Biochemist: The target is a bacterial helix-turn-helix domain-containing protein: MIATATKRRPTQVKINAEHYAQLLAAVRPSVIGSEAEYERVNTEINQLLKKGARLSPEENRLLELLTWLVAKYDDEHYQIPDAAAHEVIQFLMEERGLRNKDLEPLLGSRGVTSEVINGKRKPSKPQIKALAEFFQVKPTLFLSLD

The starting minibinder is: MSDEEILKALLEEYMESDDAEEIVKSFSDEEREVLASLVRKNAPYGERALLRVVIFIMQAYQEAKQ

Predicted complex (target, then binder):
């Protein structure tokens, strides 16, 4: 008897591998080493964004990859703030008059809580779930682009 | 401008109006308020910062559809 189930699905949207391979071949993503490549990848990102709500699972997977590559280059060459989970948490805390200690039951120790709230540590999947339940918002608002 | 209008106007720089509207309406009023605050905080840093907010919104939308 196979007694344990494998957890493979929490981060995976099913994609068509042949379609995704075709997208990769067309776009040719790689580590960005020049301003010209940076601009080319941003153009590809803009083309994907133009699809709006009609973005396919394969195209969304590619958008995620391209976003990661551009963010790496941004961090090295530009002063661009993150659109990140900690800013969402801070906004919700301010709106509800909460302090760090109020989130400790959700996030853990005083230290871990402070680090998550201040963006020094990304929230874990259990922490994201707890935050979403507590604040009654989509858990996807606590995901980081990096 | 309202939070809904701010988000829709930003997204319309990248996609068709019907798509932008669908994405914005998928969020609750409080979620829109959070997202609009990100737009306001990032706008002074220019187009690159706003693009990162657009991508954040898009990924939040796509992940929520699962």
């Amino acid at each position: 008897m196979i007694a344990t189930a494998t957890k493979r699905r929490p981060t995976q949207v099913k994609i068509n591998a042949e379609h995704y391979a075709q997208l990769l071949a067309a776009v040719r993503p790689s580590v960005i080493g020049s301003e010209a490549e940076y601009e080319r990848v941003n153009t590809e990102i803009n083309q994907l964004l133009k699809k709006g709500a009609r973005l396919s699972p394969e195209e969304n997977r590619l958008l995620e990859l391209l976003t990661w590559l551009v963010a790496k280059y941004d961090d090295e060459h530009y002063q661009i703030p993150d659109a990140a989970a900690h800013e969402v948490i801070q906004f919700l805390m301010e709106e509800r008059g909460l302090r760090n200690k109020d989130l400790e039951p959700l996030l853990g120790s005083r230290g871990v809580t402070s680090e998550v709230i201040n963006g020094k540590r990304k929230p874990s999947k259990p922490q994201i779930k707890a935050l979403a339940e507590f604040f009654q918002v989509k858990p996807t608002l606590f995901l980081s682009l990096d | 401008m309202s939070d809904e209008e701010i988000l829709k106007a930003l997204l319309e720089e990248y996609m068709e109006s019907d798509d932008a509207e669908e994405i914005v309406k998928s969020f609750s009023d409080e979620e829109r308020e959070v997202l609009a605050s990100l737009v306001r905080k990032n706008a002074p840093y220019g187009e690159r910062a706003l693009l990162r907010v657009v991508i954040f919104i898009m990924q939040a939308y796509q992940e929520a559809k699962q």

Structural biologist: None of these binders has been made or assayed, so every structure and binding outcome is a prediction.

Biochemist: In the first step, do the binder mutations F27->Y, V54->F and Q59->D disrupt association with the target?

Structural biologist: Yes, predicted association is severely disrupted. Originally, binder F27 rests against target K138, V54 meets target L49, and Q59 grazes target L63 and E64. The variant cannot be placed reliably, but a bulky ring might crowd L49, and aspartate might repel E64.

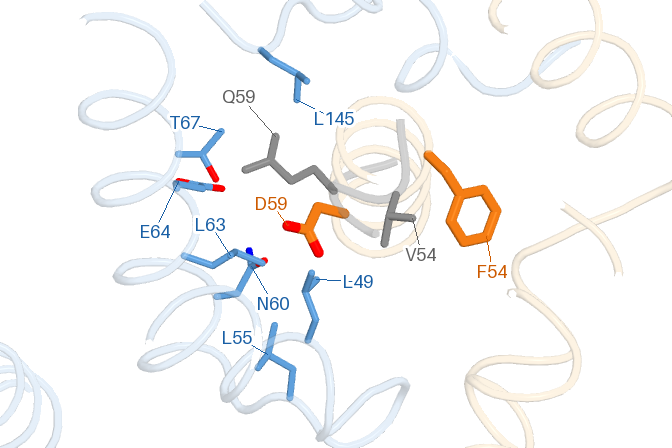
Q59->D and V54->F overlaid on the earlier pose, with old side chains gray, new ones orange, and target residues including L49 and E64 blue. Each close-up shows one of several predicted models, with close polar atoms joined by dashes; the text follows the consensus of the predictions, so the two can differ.

Biochemist: Any binding benefit from M15->Q, E22->I and K65->I?

Structural biologist: None, they are a large predicted liability. Binder M15 lies against target K50 and G52, while E22 and, faintly, K65 touch target A53. Losing methionine's nonpolar contact may matter, though there is no dependable model of the new complex.

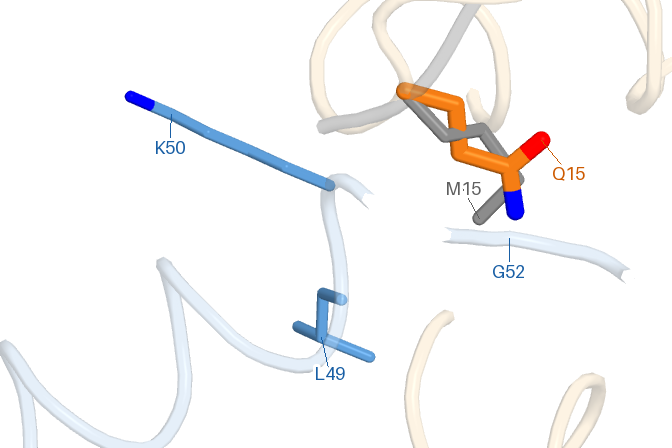
M15->Q beside target L49, K50 and G52.

Biochemist: Do E30->Q, L51->F, Y61->K and E63->F make it bind better?

Structural biologist: No, it is predicted to bind worse. Neutral glutamine cannot keep binder E30's salt bridge to target R96, and lysine replaces the ring lying on target A53. The new arrangement is uncertain, so I cannot single out a cause.

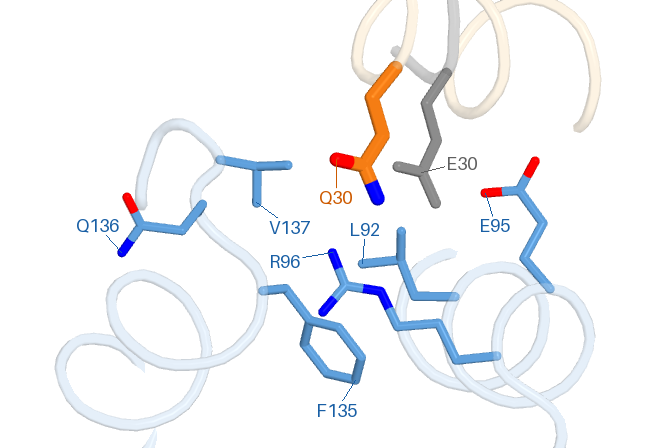
E30->Q near target L92, E95 and R96.

Biochemist: Is the variant with E30->R, R48->L and F56->W a stronger binder than the current lead?

Structural biologist: No, it is predicted to be weaker, and its placement is unclear. Binder R48 pairs with target D74 and hydrogen-bonds to target Y38 and N42, which leucine cannot do. Arginine at 30 might repel target R96, and tryptophan needs more room than F56 does against target L141.

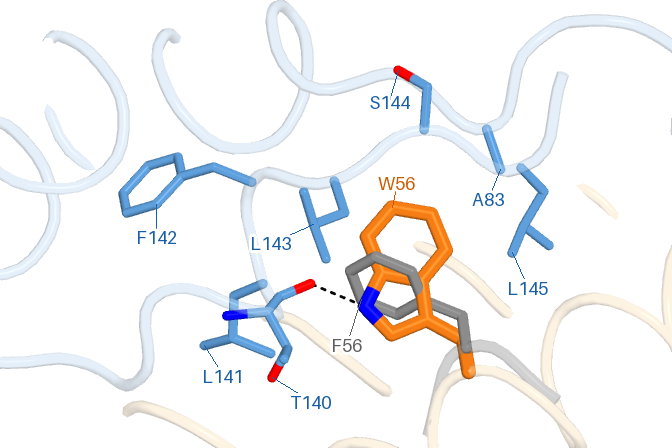
F56->W near target T140, L141 and L145.

Biochemist: Is it fair to say that A60->V outperforms the current lead?

Structural biologist: No, predicted binding is on par. Alanine only skims target T140 and L141, whereas valine sits against both. The added contact brings no evident gain, so the starting design remains the current lead.

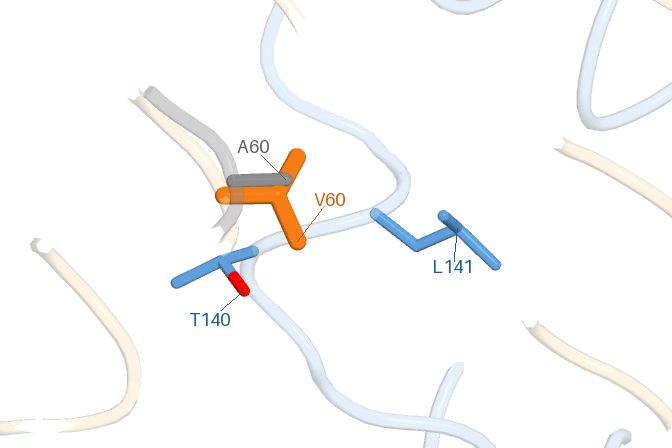
A60->V beside target T140 and L141.

Biochemist: Good or bad for binding: I23->T, L38->I, R48->N and K65->R?

Structural biologist: Very bad, by prediction. Binder I23 covers target G52 and A53, and threonine offers less nonpolar surface. Asparagine lacks the reach and charge that link binder R48 to target D74. Without a trustworthy new pose, both explanations are tentative.

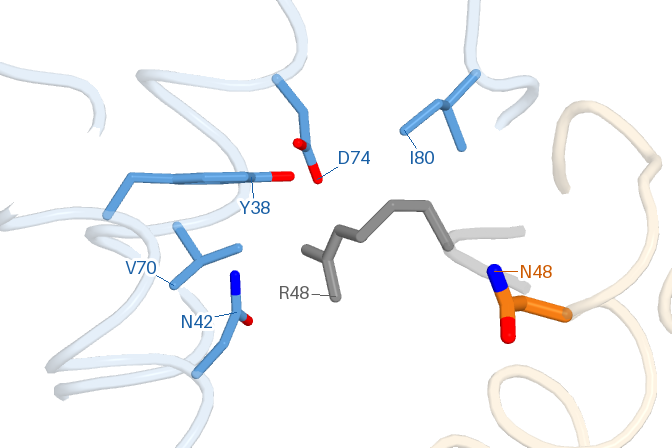
R48->N overlaid on the earlier pose, near target Y38, N42 and D74.

Biochemist: Do M15->T, E30->Y, E33->K and R48->V disrupt association?

Structural biologist: Yes, modelled association suffers. Lysine could relieve the repulsion between binder E33 and target E95, but the binder also gives up the charges that pair with target R96 and D74. Where the new side chains settle is unresolved.

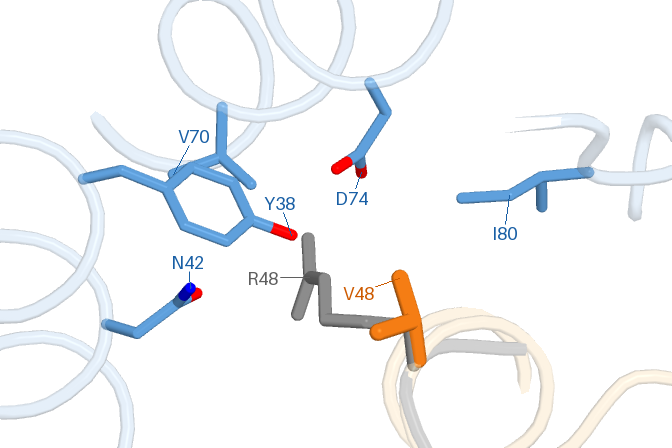
R48->V near target Y38, D74 and I80.

Biochemist: Is there any benefit from E30->P, E33->A, S37->F and Q59->L?

Structural biologist: Yes, a predicted benefit, and this becomes the current lead. On the binder's third helix, F37 reaches target E87 as well as F91, while A33 keeps touching F91 without putting a negative charge near target E95. P30 trades the salt bridge for contact with target V137. On the fourth helix, L59 settles against target E64. Better nonpolar contact and less repulsion plausibly help, but the credit belongs to the set.

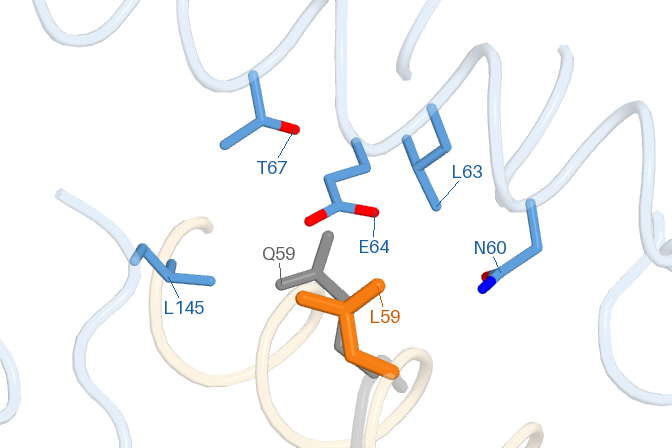
Q59->L among target L63, E64 and T67.

Biochemist: Do D19->E, F37->L, F56->R and E63->T improve binding?

Structural biologist: No, predicted binding falls. Binder E19 preserves the salt bridge to target R54, but L37 no longer reaches target E87. R56 exchanges phenylalanine's contacts with target T140, L141 and L145 for a hydrogen bond to the target's L143 backbone. That greasy patch probably suits a ring better than a charge.

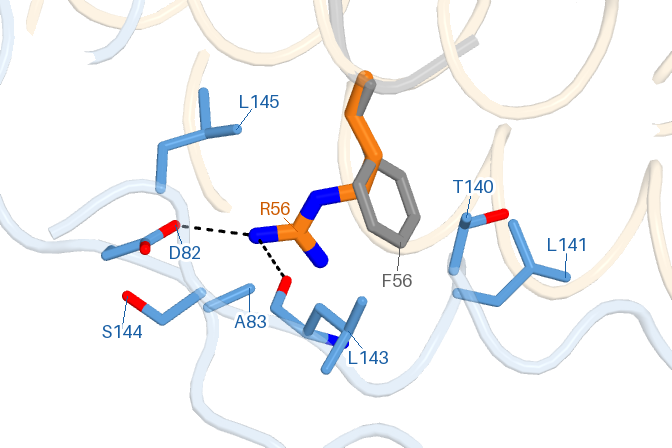
F56->R near target L141, L143 and L145.

Biochemist: Is the V54->A variant a stronger binder than the current lead?

Structural biologist: Yes, it is predicted to be stronger and is carried forward. Alanine gives up valine's contact with target L49, yet further along the same helix, binder M58 and Q62 now meet target L55, and L59 meets target L63. A smaller side chain may let that helix seat better.

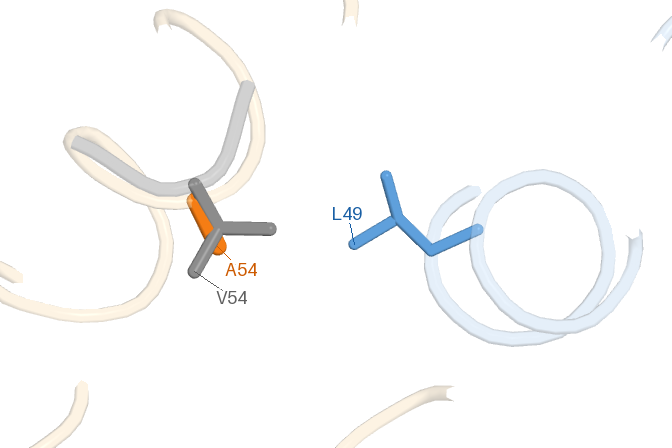
V54->A beside target L49.

Biochemist: Would you say F37->A, L59->Q, A60->E and E63->A outperform the current lead?

Structural biologist: No, the variant is predicted to underperform badly. Binder E60 gains a salt bridge to target R8 and a hydrogen bond to target T140. However, A37 loses target E87, and Q59 leaves target L63 and E64 for R8. The new polar links apparently cannot replace the lost packing.

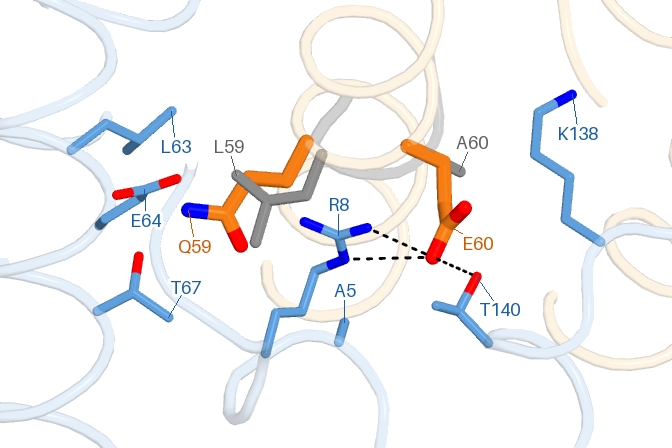
L59->Q and A60->E with target R8, L63, E64 and T140.

Biochemist: Are E22->A, R52->H and L59->I good or bad for binding?

Structural biologist: Bad, with a large predicted loss. Binder A22 lets go of target A53, and I59 keeps target E64 but loses L63. H52 hydrogen-bonds to target D74, whereas arginine sits loosely near target D74, D75 and D82. Mostly neutral histidine may complement that acidic patch less well.

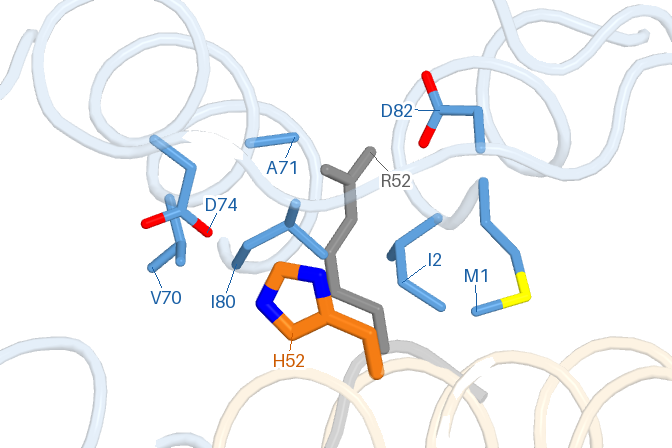
R52->H near target D74, I80 and D82.

Biochemist: Do D19->N, S26->E and E31->R disrupt association?

Structural biologist: Yes, drastically in the prediction, and no convincing pose emerges. In the current lead, binder D19 pairs with target R54 and E31 with target K138. Neutralizing one acid and reversing the other's charge would be expected to break both salt bridges.

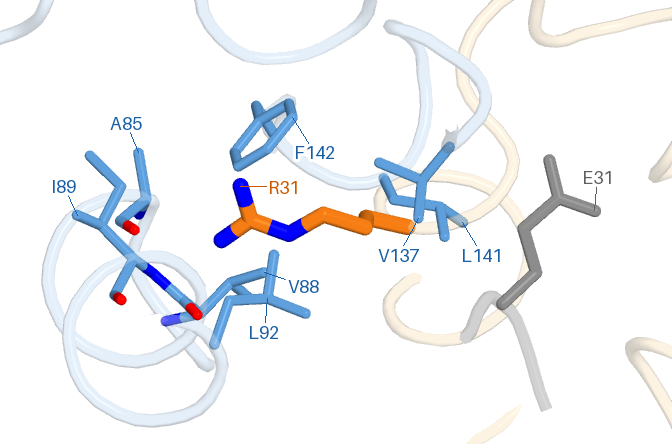
E31->R overlaid on the earlier pose, near target V88, V137 and L141.

Biochemist: Does M58->T bring any benefit?

Structural biologist: No predicted benefit, and no harm. Methionine spans target L49, G52 and L55, while threonine keeps only L49. A new hydrogen bond from binder Q62 to the target's G52 backbone may help compensate. The current lead keeps M58.

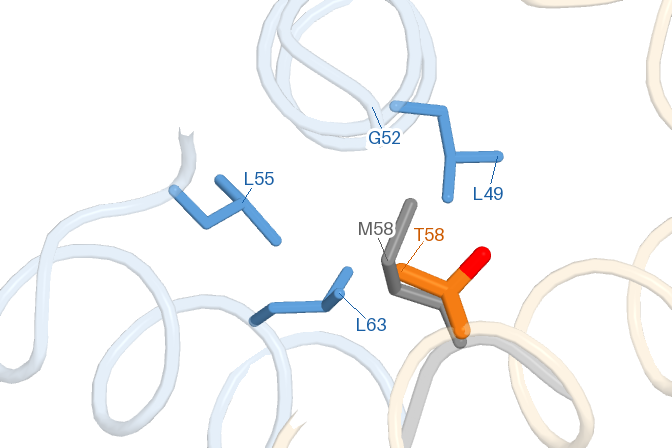
M58->T beside target L49, G52 and L55.

Biochemist: Do E22->R, E31->H, A33->V and Q66->R make it bind better?

Structural biologist: No, computed binding is far worse. Histidine would probably forfeit binder E31's salt bridge to target K138. The other mutations alter residues touching target A53, F91 and V13, and the new complex is too uncertain to separate their effects.

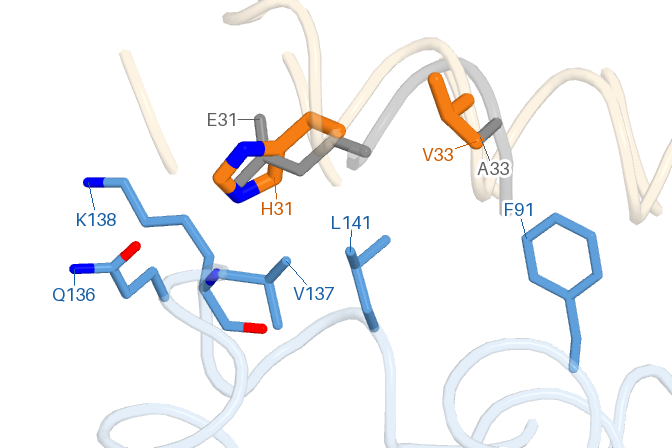
E31->H and A33->V with target F91, K138 and L141.

Biochemist: Do M15->F, L51->M and E63->Q give a stronger binder?

Structural biologist: No, a weaker one by prediction. Binder F15 shifts from target K50 to L49, M51 engages target I45, and Q63 adds target T11. Meanwhile, binder D19 and I23 lose target G52, and Q62 loses target L55. Perhaps the new side chains loosen the fit around that target loop.

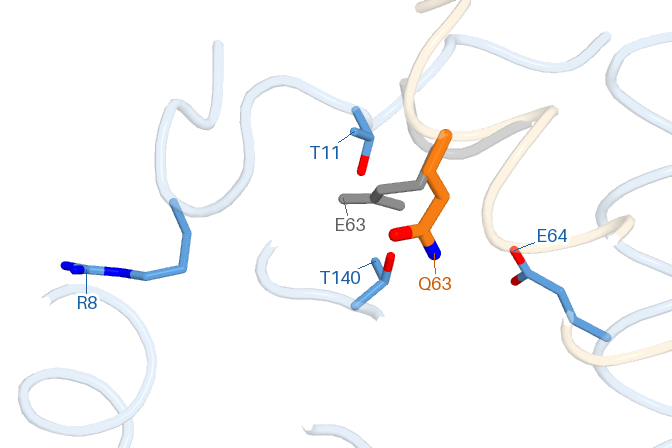
E63->Q near target T11 and T140.

Biochemist: Is it accurate to say that E63->D outperforms the current lead?

Structural biologist: No, predicted binding is about level, so it is not kept. Aspartate retains contact with target T140 and adds a salt bridge to target R8, but it also approaches target E64. Attraction and repulsion may cancel.

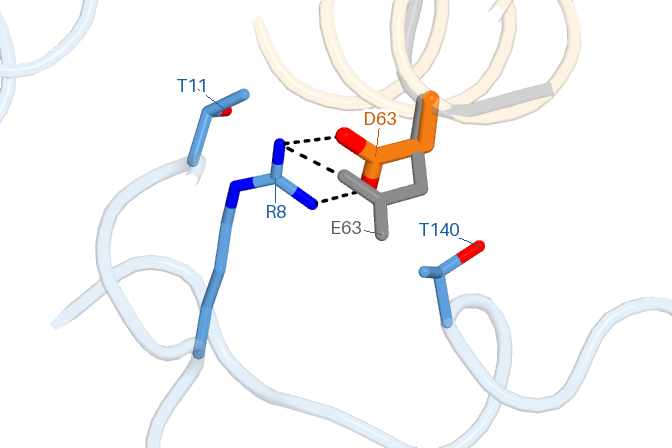
E63->D with target R8, T11 and T140.

Biochemist: Good or bad for binding: E31->D, I55->A and A64->S?

Structural biologist: Good, in the prediction, and all three are kept. Binder D31 preserves the salt bridge and backbone hydrogen bond to target K138, which S64 also still touches. A55 largely withdraws from target I45, L49, L63 and T67, while binder L51 gains target N42 and I45, and L35 gains target L141. Shorter side chains may let their neighbors close in, though no mutation is isolated here.

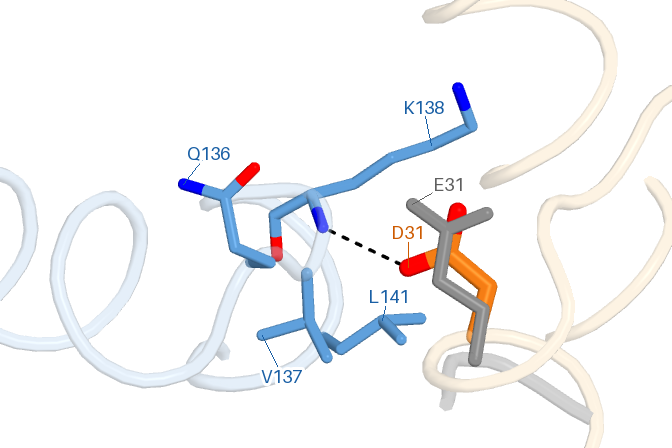
E31->D beside target V137, K138 and L141.

Biochemist: Which design is best overall?

Structural biologist: That last one, which is predicted to bind far better than the start, with a confidently modelled interface. It carries E30->P, E31->D, E33->A, S37->F, V54->A, I55->A, Q59->L and A64->S: MSDEEILKALLEEYMESDDAEEIVKSFSDPDRAVLAFLVRKNAPYGERALLRVAAFIMLAYQESKQ

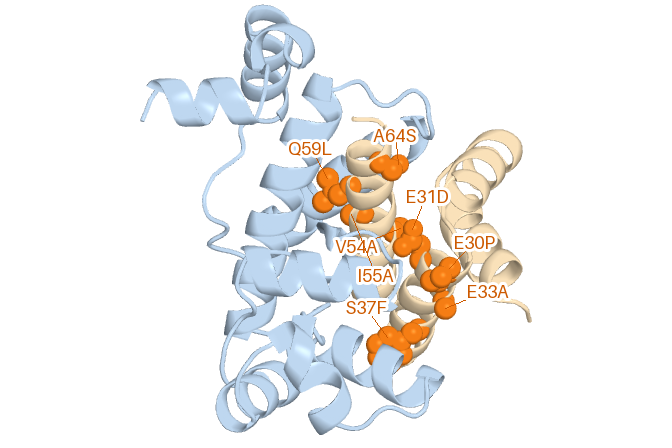
The final complex, with the target pale blue, the binder pale orange, and side chains that differ from the start as orange spheres.

Biochemist: So what does this target want from a binder?

Structural biologist: The predictions favor nonpolar contacts flanked by complementary charges. Binder V34 and F37 cover the patch around target F91, L35 and F56 meet target L141, M15 lies on target G52, and L59 fits against target L63 and E64. Acids at binder 19 and 31 pair with target R54 and K138. In the final model, binder K41 pairs with target E87, R48 now with target E39, and R52 with target D74 and D82.

They also favor alanine at binder 54, the only gain traced to a single mutation, and possibly small residues at 33 and 55. They disfavor removing the acid at binder 31, replacing the arginines at 48 and 52, or putting charges at 56 and 59, although those lessons come from combined mutations. An extra contact, as at binder 60 or 63, does not by itself improve predicted binding.